# Reshaping a minibinder for a Kosakonia tail fiber protein

Our target was a prophage tail fiber N-terminal domain-containing protein from Kosakonia, or possibly one domain of it.

Target sequence: MTILSGIFRRPDGVIVAGVAIRFTLLINTASSFIRQVVDITTGQDGSYSVELSSGTYTVETFDKSVRAYLGTISVFSDSDDGPLNEFLIASSAAGLNPVVDFVQSSLSEMIQLQQTPAKSVAVYADIPSDASGWYLVASDETKGGAPVVYLFAGGKRYWFAMVEDA

The site combined a helical stretch, a group of strands and neighboring loops. Against it lay a 69-residue minibinder with one helix and three strands.

Starting binder: SDALDRFMRQFMELMRRVFGDPSRKRREGEMTFVDPENNLTITIRMRLETDDNGRTRLFVERYQRQRAQ

Modelled complex:
């Protein structure tokens, strides 16, 4: 268990009171995924304290209905207690790694939604020329009419064809 | 990058294993990606379940360890 505590500030240094901070844990279990959410609220002086088990968390804030994604943090069994920003900085340094960047942005959305965030289109030609993210093409004219899943990420296109159920 | 390409090959294979054949009884898979140069390990487990109404739900487990150099 690691304690994250400190004073919550905007990048301009302003203390922000009454902000909800949500930590969404991604648990690695042998038989099922369990999604745990820890919510805290900053005090009038911007203070916060939260105890987190080991794992990887998405971190979001809710300030007067405005949702902001702060990033993804990792808490290890040997992590020292410290302020949230030190954990965010450590993840940002790792986030210069394109693998970590992809995992933080794309996979975290799938975890939160419990679904792929794929946009369904009837044919390949319906995919926008500036597409980003996941698409499910029901009948891909470039792949013989097969159903195909695409990912557009990092300026590249990845895909696999689905097997039609008989 | 070379690391991203290695990751994407593993990840798209995981996605194909889970999503690619709806007739499979077990729609699940696991990958572990290791990049020792960045002290990075990522484990991803996925399982796709279908409820009694025919709706699917994706379960994703992610474990990531990295320390700044």

Nothing here was measured: every structure and every effect on binding was predicted. Each candidate mutated the best binder so far, the parent sequence, and was compared with it.

## 1. Gly20→Glu

As a result of Gly20→Glu, predicted affinity dropped sharply. The glycine ended the binder's helix, hydrogen bonding backbone to backbone with the target's Val163. Glutamate gave no reliable pose, perhaps because this spot needed glycine's small size or flexibility.

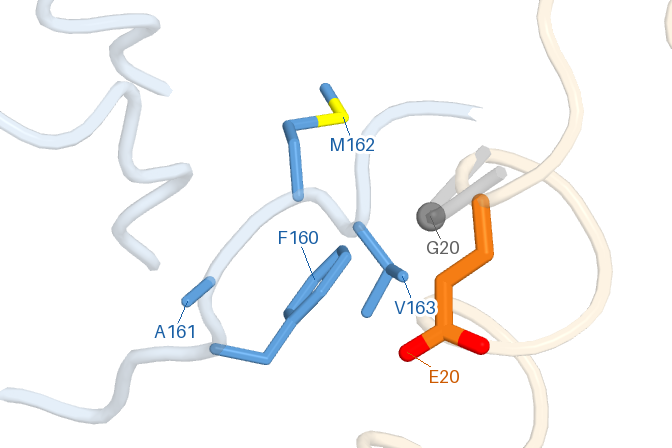
Gly20→Glu (old residue gray, new orange) beside the target's Phe160, Met162 and Val163 (blue). The close-ups each come from a single predicted structure, whose polar contacts are dashed; the discussion ignores those that don't recur across predictions.

## 2. Phe7→Tyr and Phe11→Val

With Phe7→Tyr and Phe11→Val in place, modelled binding fell steeply. Phe7 had rested on the target's Val99, Phe102 and Val103, and Phe11 on its Phe102, Leu107 and Trp134. No dependable complex emerged. Either the added hydroxyl or the lost bulk could have disturbed this greasy surface.

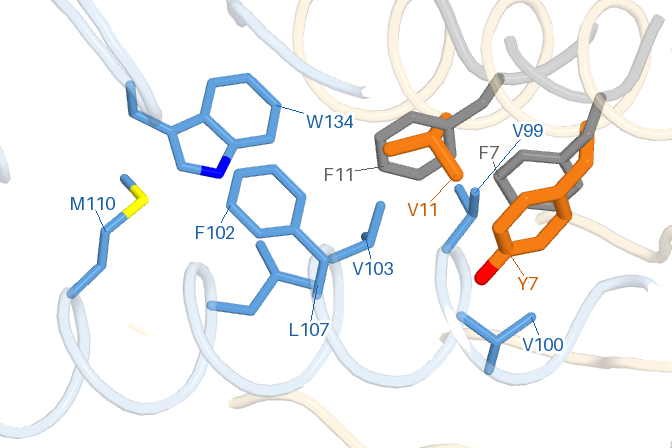
Phe7→Tyr and Phe11→Val among the target's Val99, Phe102, Val103, Leu107 and Trp134.

## 3. Phe11→Met and Arg67→Ser

The variant with Phe11→Met and Arg67→Ser was predicted to bind less favorably than the parent, and its placement was uncertain. Arg67 had lacked a steady partner, so suspicion fell on losing Phe11's ring, although the effects were not separated.

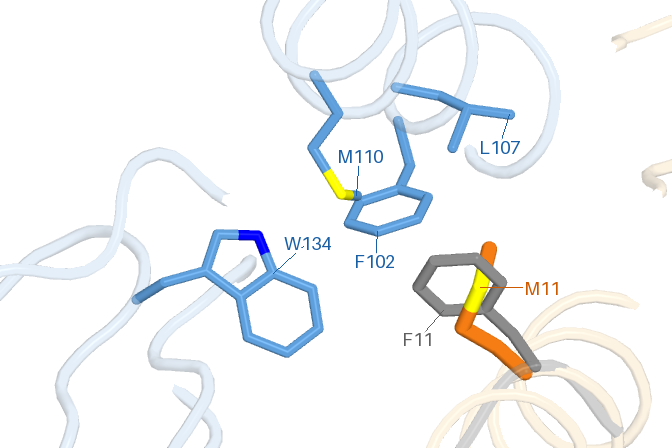
Phe11→Met, laid onto the parent's pose, near the target's Phe102, Leu107 and Trp134.

## 4. Phe19→Tyr and Phe59→Tyr

Phe19→Tyr and Phe59→Tyr together were predicted to enhance affinity. On the helix, Phe19 had touched the target's Thr116 and Phe160; tyrosine kept Phe160 and reached Val149 and Met162. On the third strand, position 59 went from no stable contact to grazing the target's Gln114, while the binder's Met8 lost the target's Leu151.

Tyr19's wider contact offered a plausible explanation, but neither mutation was tested alone. Both passed into the new parent sequence.

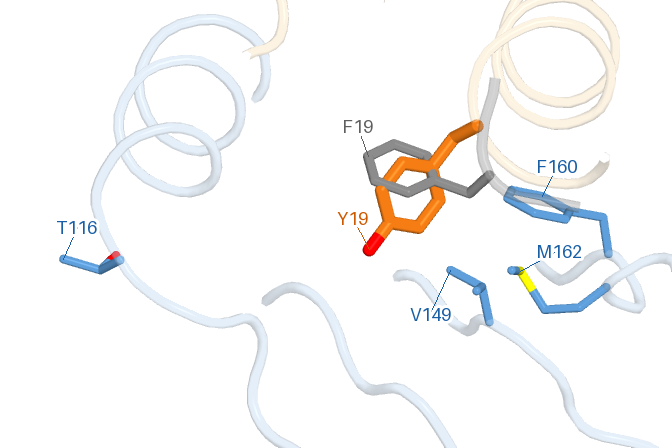
Phe19→Tyr with the target's Thr116, Val149, Phe160 and Met162.

## 5. Arg16→Glu and Ser23→Thr

The modelled complex bearing Arg16→Glu and Ser23→Thr was likely far looser than the parent's. Arg16 had lain against the target's Phe160, and Ser23 had only brushed its Asp165. The variant could not be placed reliably. Arginine suits an aromatic face better than glutamate does, which may have mattered.

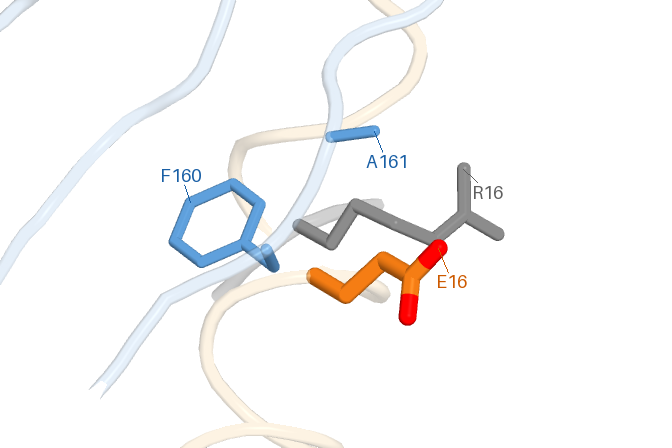
Arg16→Glu beside the target's Phe160 and Ala161.

## 6. Phe11→Asn

Phe11→Asn was expected to come out far behind the parent. The ring had nestled among the target's Phe102, Leu107, Met110 and Trp134, and asparagine yielded no trustworthy pose. This single mutation suggested that the patch needed a large nonpolar partner, consistent with the valine and methionine candidates.

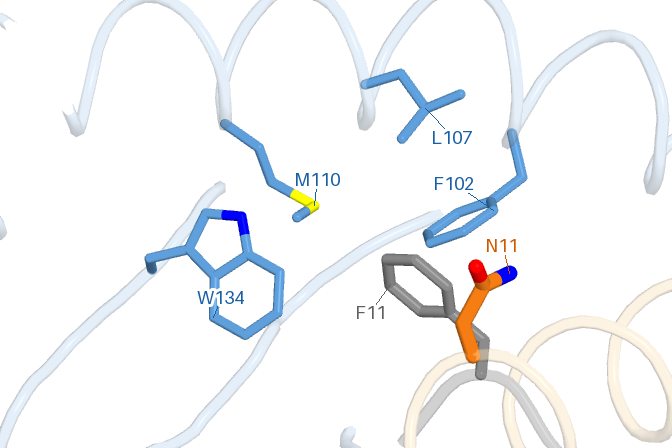
Phe11→Asn, laid onto the parent's pose, among the target's Phe102, Leu107, Met110 and Trp134.

## 7. Gly20→Asp

Gly20→Asp greatly decreased predicted affinity. Where glycine had bonded to the backbone of the target's Val163, aspartate left the binding mode unresolved. A shorter acid evidently fitted no better than glutamate.

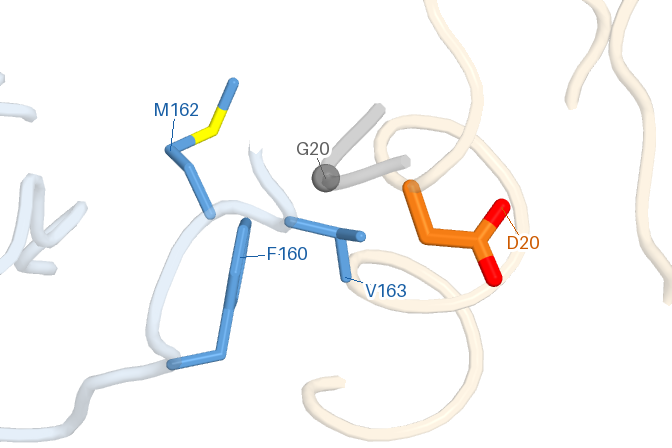
Gly20→Asp, laid onto the parent's pose, near the target's Phe160, Met162 and Val163.

## 8. Gly20→Tyr

With Gly20→Tyr, computed binding fell a long way. Tyrosine did reach the target's Trp134, Val149 and Phe160, but the backbone bond to Val163 disappeared. The binder's Met15 also lost the target's Phe160, and its Asp21 lost Val163. The ring apparently gained contacts at its neighbors' expense.

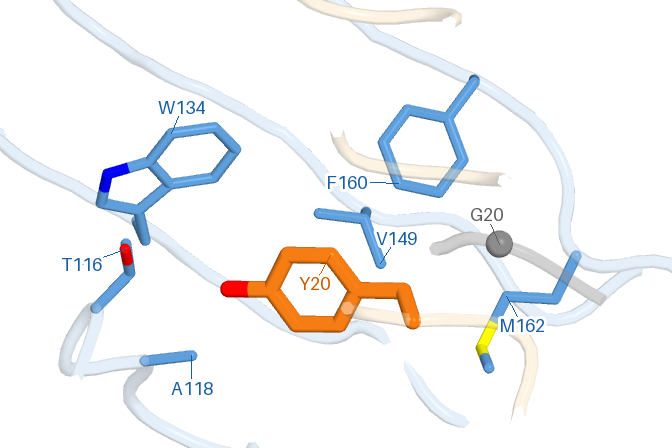
Gly20→Tyr with the target's Trp134, Val149 and Phe160.

## 9. Gly20→Val

The Gly20→Val variant was predicted to bind much less favorably than the parent, and it had no credible pose. Acidic, aromatic and branched replacements had now all fared badly, suggesting that the close backbone approach to the target's Val163 depended on glycine itself.

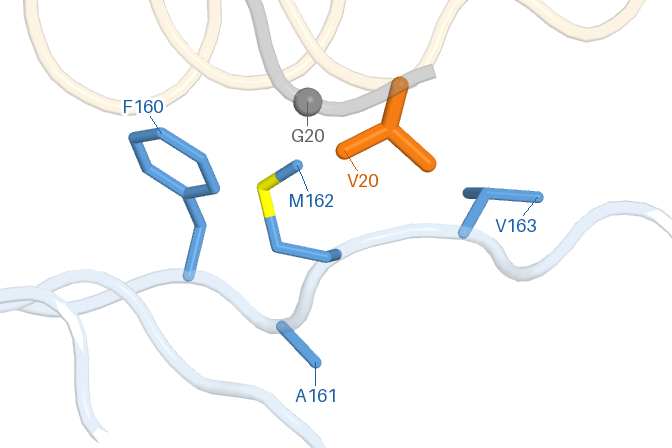
Gly20→Val, laid onto the parent's pose, beside the target's Phe160, Met162 and Val163.

## 10. Arg47→Gln

Arg47→Gln was predicted to reduce affinity. Neither residue, on the binder's second strand, made lasting contact with the target, so the contacts did not explain this result.

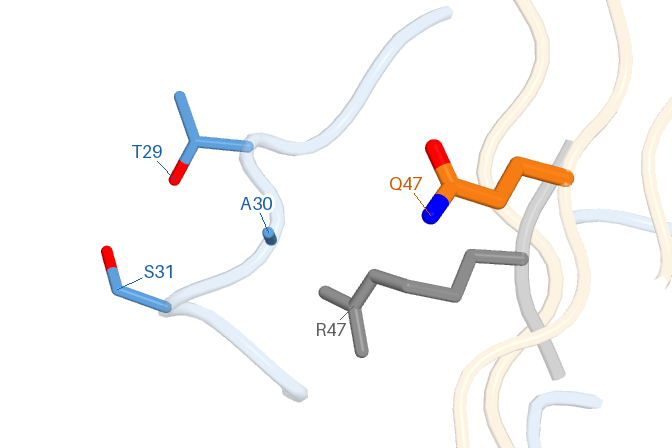
Arg47→Gln and the target's Thr29, Ala30 and Ser31.

## 11. Tyr19→Glu and Glu49→Leu

With Tyr19→Glu and Glu49→Leu, the modelled complex was likely much weaker, and no firm pose was found. Glu49 had held no steady contact, whereas Tyr19 had covered the target's Val149, Phe160 and Met162. Placing a charge on that nonpolar patch seemed the likelier cause.

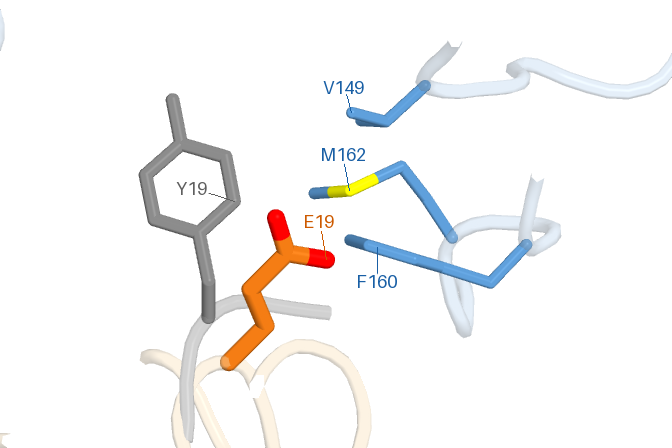
Tyr19→Glu, laid onto the parent's pose, near the target's Val149, Phe160 and Met162.

## 12. Ala3→Lys and Asp21→Arg

The candidate with Ala3→Lys and Asp21→Arg was expected to trail the parent. Lysine leaned on the target's Val99, which alanine had scarcely reached. In the binder's loop, position 21 traded contact with the target's Val163 for a salt bridge to its Asp165, as Arg24 formed one too. Exposed salt bridges compete with water and may have repaid little.

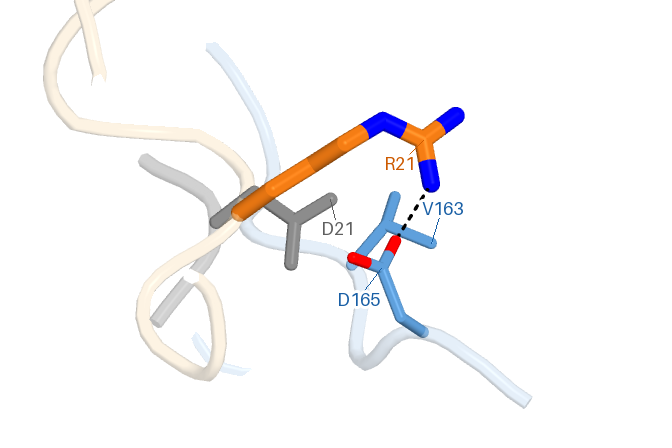
Asp21→Arg with the target's Val163 and Asp165.

## 13. Arg62→Leu

As a result of Arg62→Leu, predicted affinity increased greatly. From the third strand, arginine had touched the target's Val103 and Leu107. Leucine kept both and added Ile27 and Ile111, probably suiting this hydrophobic hollow better than a long, charged side chain.

Elsewhere, the binder's Tyr19 gained a hydrogen bond to the target's Thr116, and its Arg65 settled against the target's Phe76. This candidate became the parent sequence.

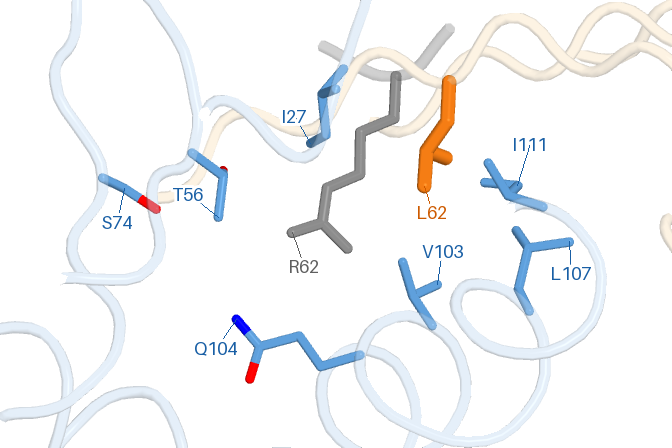
Arg62→Leu among the target's Ile27, Val103, Leu107 and Ile111.

## 14. Ile44→Ala

With Ile44→Ala in place, modelled binding fell sharply. Isoleucine had reached from the second strand to the target's Leu107; alanine held nothing. The binder shifted, and although its Val60 picked up Leu107, its Leu4, Phe11 and Tyr19 lost the target's Pro98, Phe102 and Thr116, respectively. Ile44's bulk seemed to brace the whole arrangement.

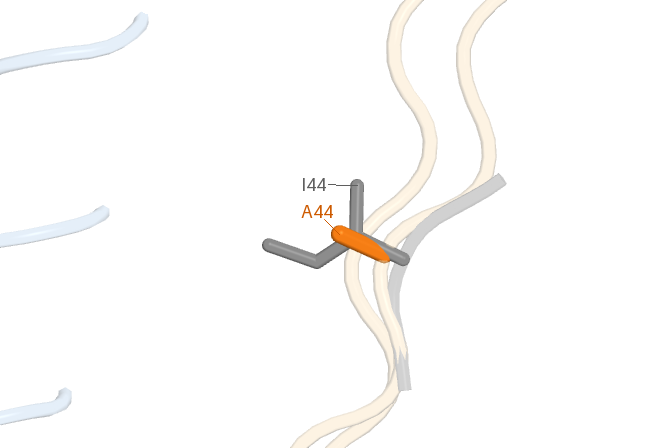
Ile44→Ala, with the parent laid onto the variant's pose.

## 15. Leu4→Gln and Phe33→Leu

The variant with Leu4→Gln and Phe33→Leu was predicted to bind far less favorably than the parent. Both original residues had covered the target's Val99, with Leu4 also touching Pro98, and neither replacement kept a stable contact. The binder moved, making new second-strand contacts while its Leu40 also left Val99. Uncovering that valine probably hurt, though neither mutation could be singled out.

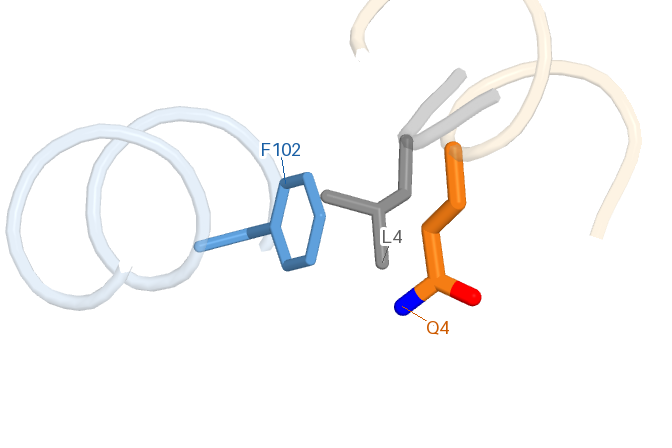
Leu4→Gln near the target's Phe102, with the parent laid onto the variant's pose.

## 16. Arg47→Lys and Leu58→Met

Arg47→Lys with Leu58→Met was predicted to lower affinity. Arg47 had skimmed the target's Ser31 and Ser32, whereas lysine met its Ala30. Leu58 had contacted the target's Met110, Gln114 and Gln115, including a backbone hydrogen bond to Gln114; methionine retained only Met110.

The binder's Phe11 and Met15 both lost that target methionine, and Tyr19 lost its hydrogen bond. These losses perhaps outweighed Tyr59's new contacts with the target's Asn28 and Thr29.

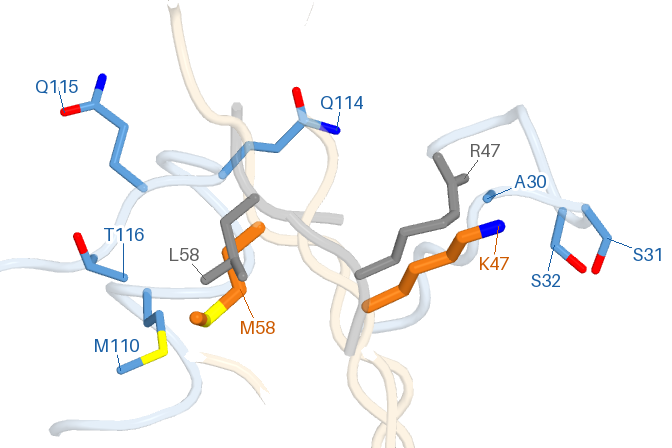
Arg47→Lys and Leu58→Met with the target's Ala30, Ser31, Met110, Gln114 and Gln115.

## 17. Leu62→Phe

The modelled complex bearing Leu62→Phe was likely far looser than the parent's. The binder shifted, and position 62 left its hollow to touch the target's Gln36 and form backbone bonds with its Arg35 and Val37. The binder's Phe11 and Ile44 both lost the target's Leu107. The rigid ring was presumably too bulky for the space leucine had filled.

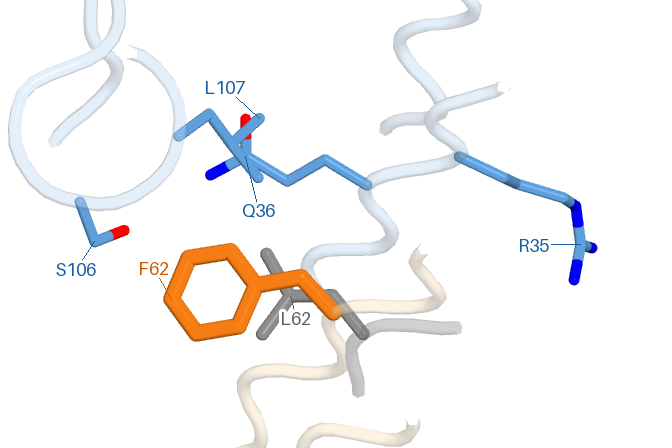
Leu62→Phe near the target's Arg35, Gln36 and Leu107, with the parent laid onto the variant's pose.

## 18. Phe7→Trp

Phe7→Trp was expected to finish well behind the parent. Tryptophan kept the target's Phe102 and Val103 but lost Val99. As the binder moved, its Leu4 left the target's Pro98, and its Phe11 left Phe102 and Leu107. The larger ring may have pried the helix out of position.

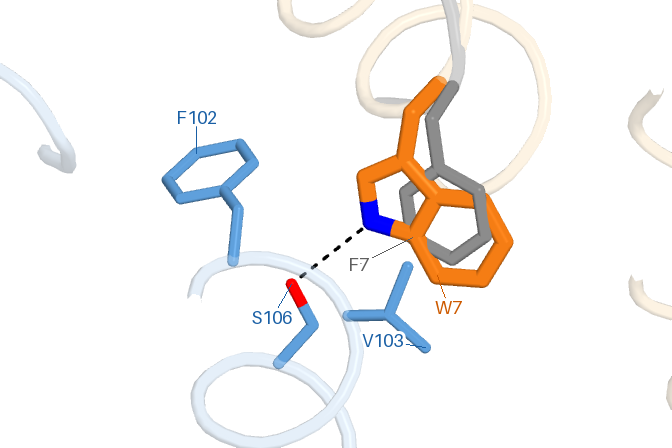
Phe7→Trp beside the target's Phe102 and Val103, with the parent laid onto the variant's pose.

## 19. Leu62→Arg and Arg67→Lys

As a result of Leu62→Arg and Arg67→Lys, predicted affinity decreased. Arginine at 62 hydrogen bonded to the backbone of the target's Val103 and touched Gln104 and Leu107, but gave up Ile27 and Ile111. Lysine at 67 dropped the salt bridge Arg67 had by then formed with the target's Asp78. Candidate 13 pointed to the loss of leucine as a cause, though both mutations could have contributed.

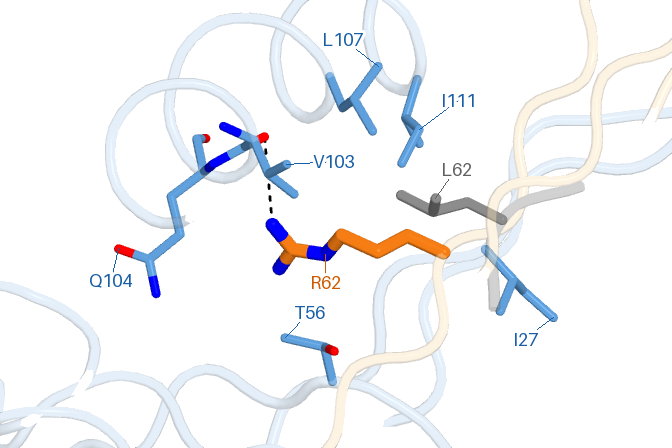
Leu62→Arg among the target's Ile27, Val103, Gln104, Leu107 and Ile111.

## What the target asked of a binder

The best design was candidate 13, carrying Phe19→Tyr, Phe59→Tyr and Arg62→Leu. It was predicted to bind far better than the start, with a confidently modelled interface.

Final binder: SDALDRFMRQFMELMRRVYGDPSRKRREGEMTFVDPENNLTITIRMRLETDDNGRTRLYVELYQRQRAQ

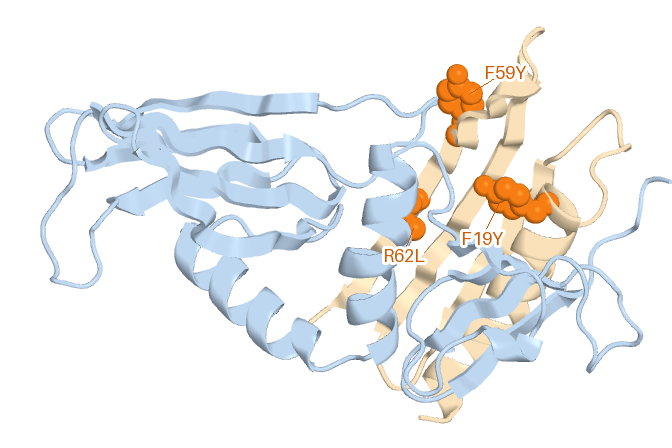
The final complex, with the target pale blue, the binder pale orange and the changed side chains as orange spheres.

The predictions favored a broad, closely fitted hydrophobic face. On the binder's helix, that meant phenylalanine at 7 and 11 against the target's helix, and tyrosine at 19 against its Phe160 and Thr116. Glycine at 20 preserved the backbone bond to the target's Val163. The binder's Met8, Met12 and Met15 covered the target's strands, but were never varied.

From the binder's strands, the predictions favored medium aliphatic side chains: Ile44 on the target's Leu107, Leu62 between its Ile27, Val103, Leu107 and Ile111, and Leu58 beside its Met110 and Gln114. They also supported keeping the binder's Leu4 and Phe33 over the target's Val99, along with the arginines at 16, 47 and 67, although much of that evidence came from paired mutations.

They argued against replacing Gly20, shrinking Phe11 or Ile44, enlarging Phe7 or Leu62, and placing charged or small polar side chains on the nonpolar patches. New salt bridges or extra contacts were no guarantee of better predicted binding, especially when existing ones were lost.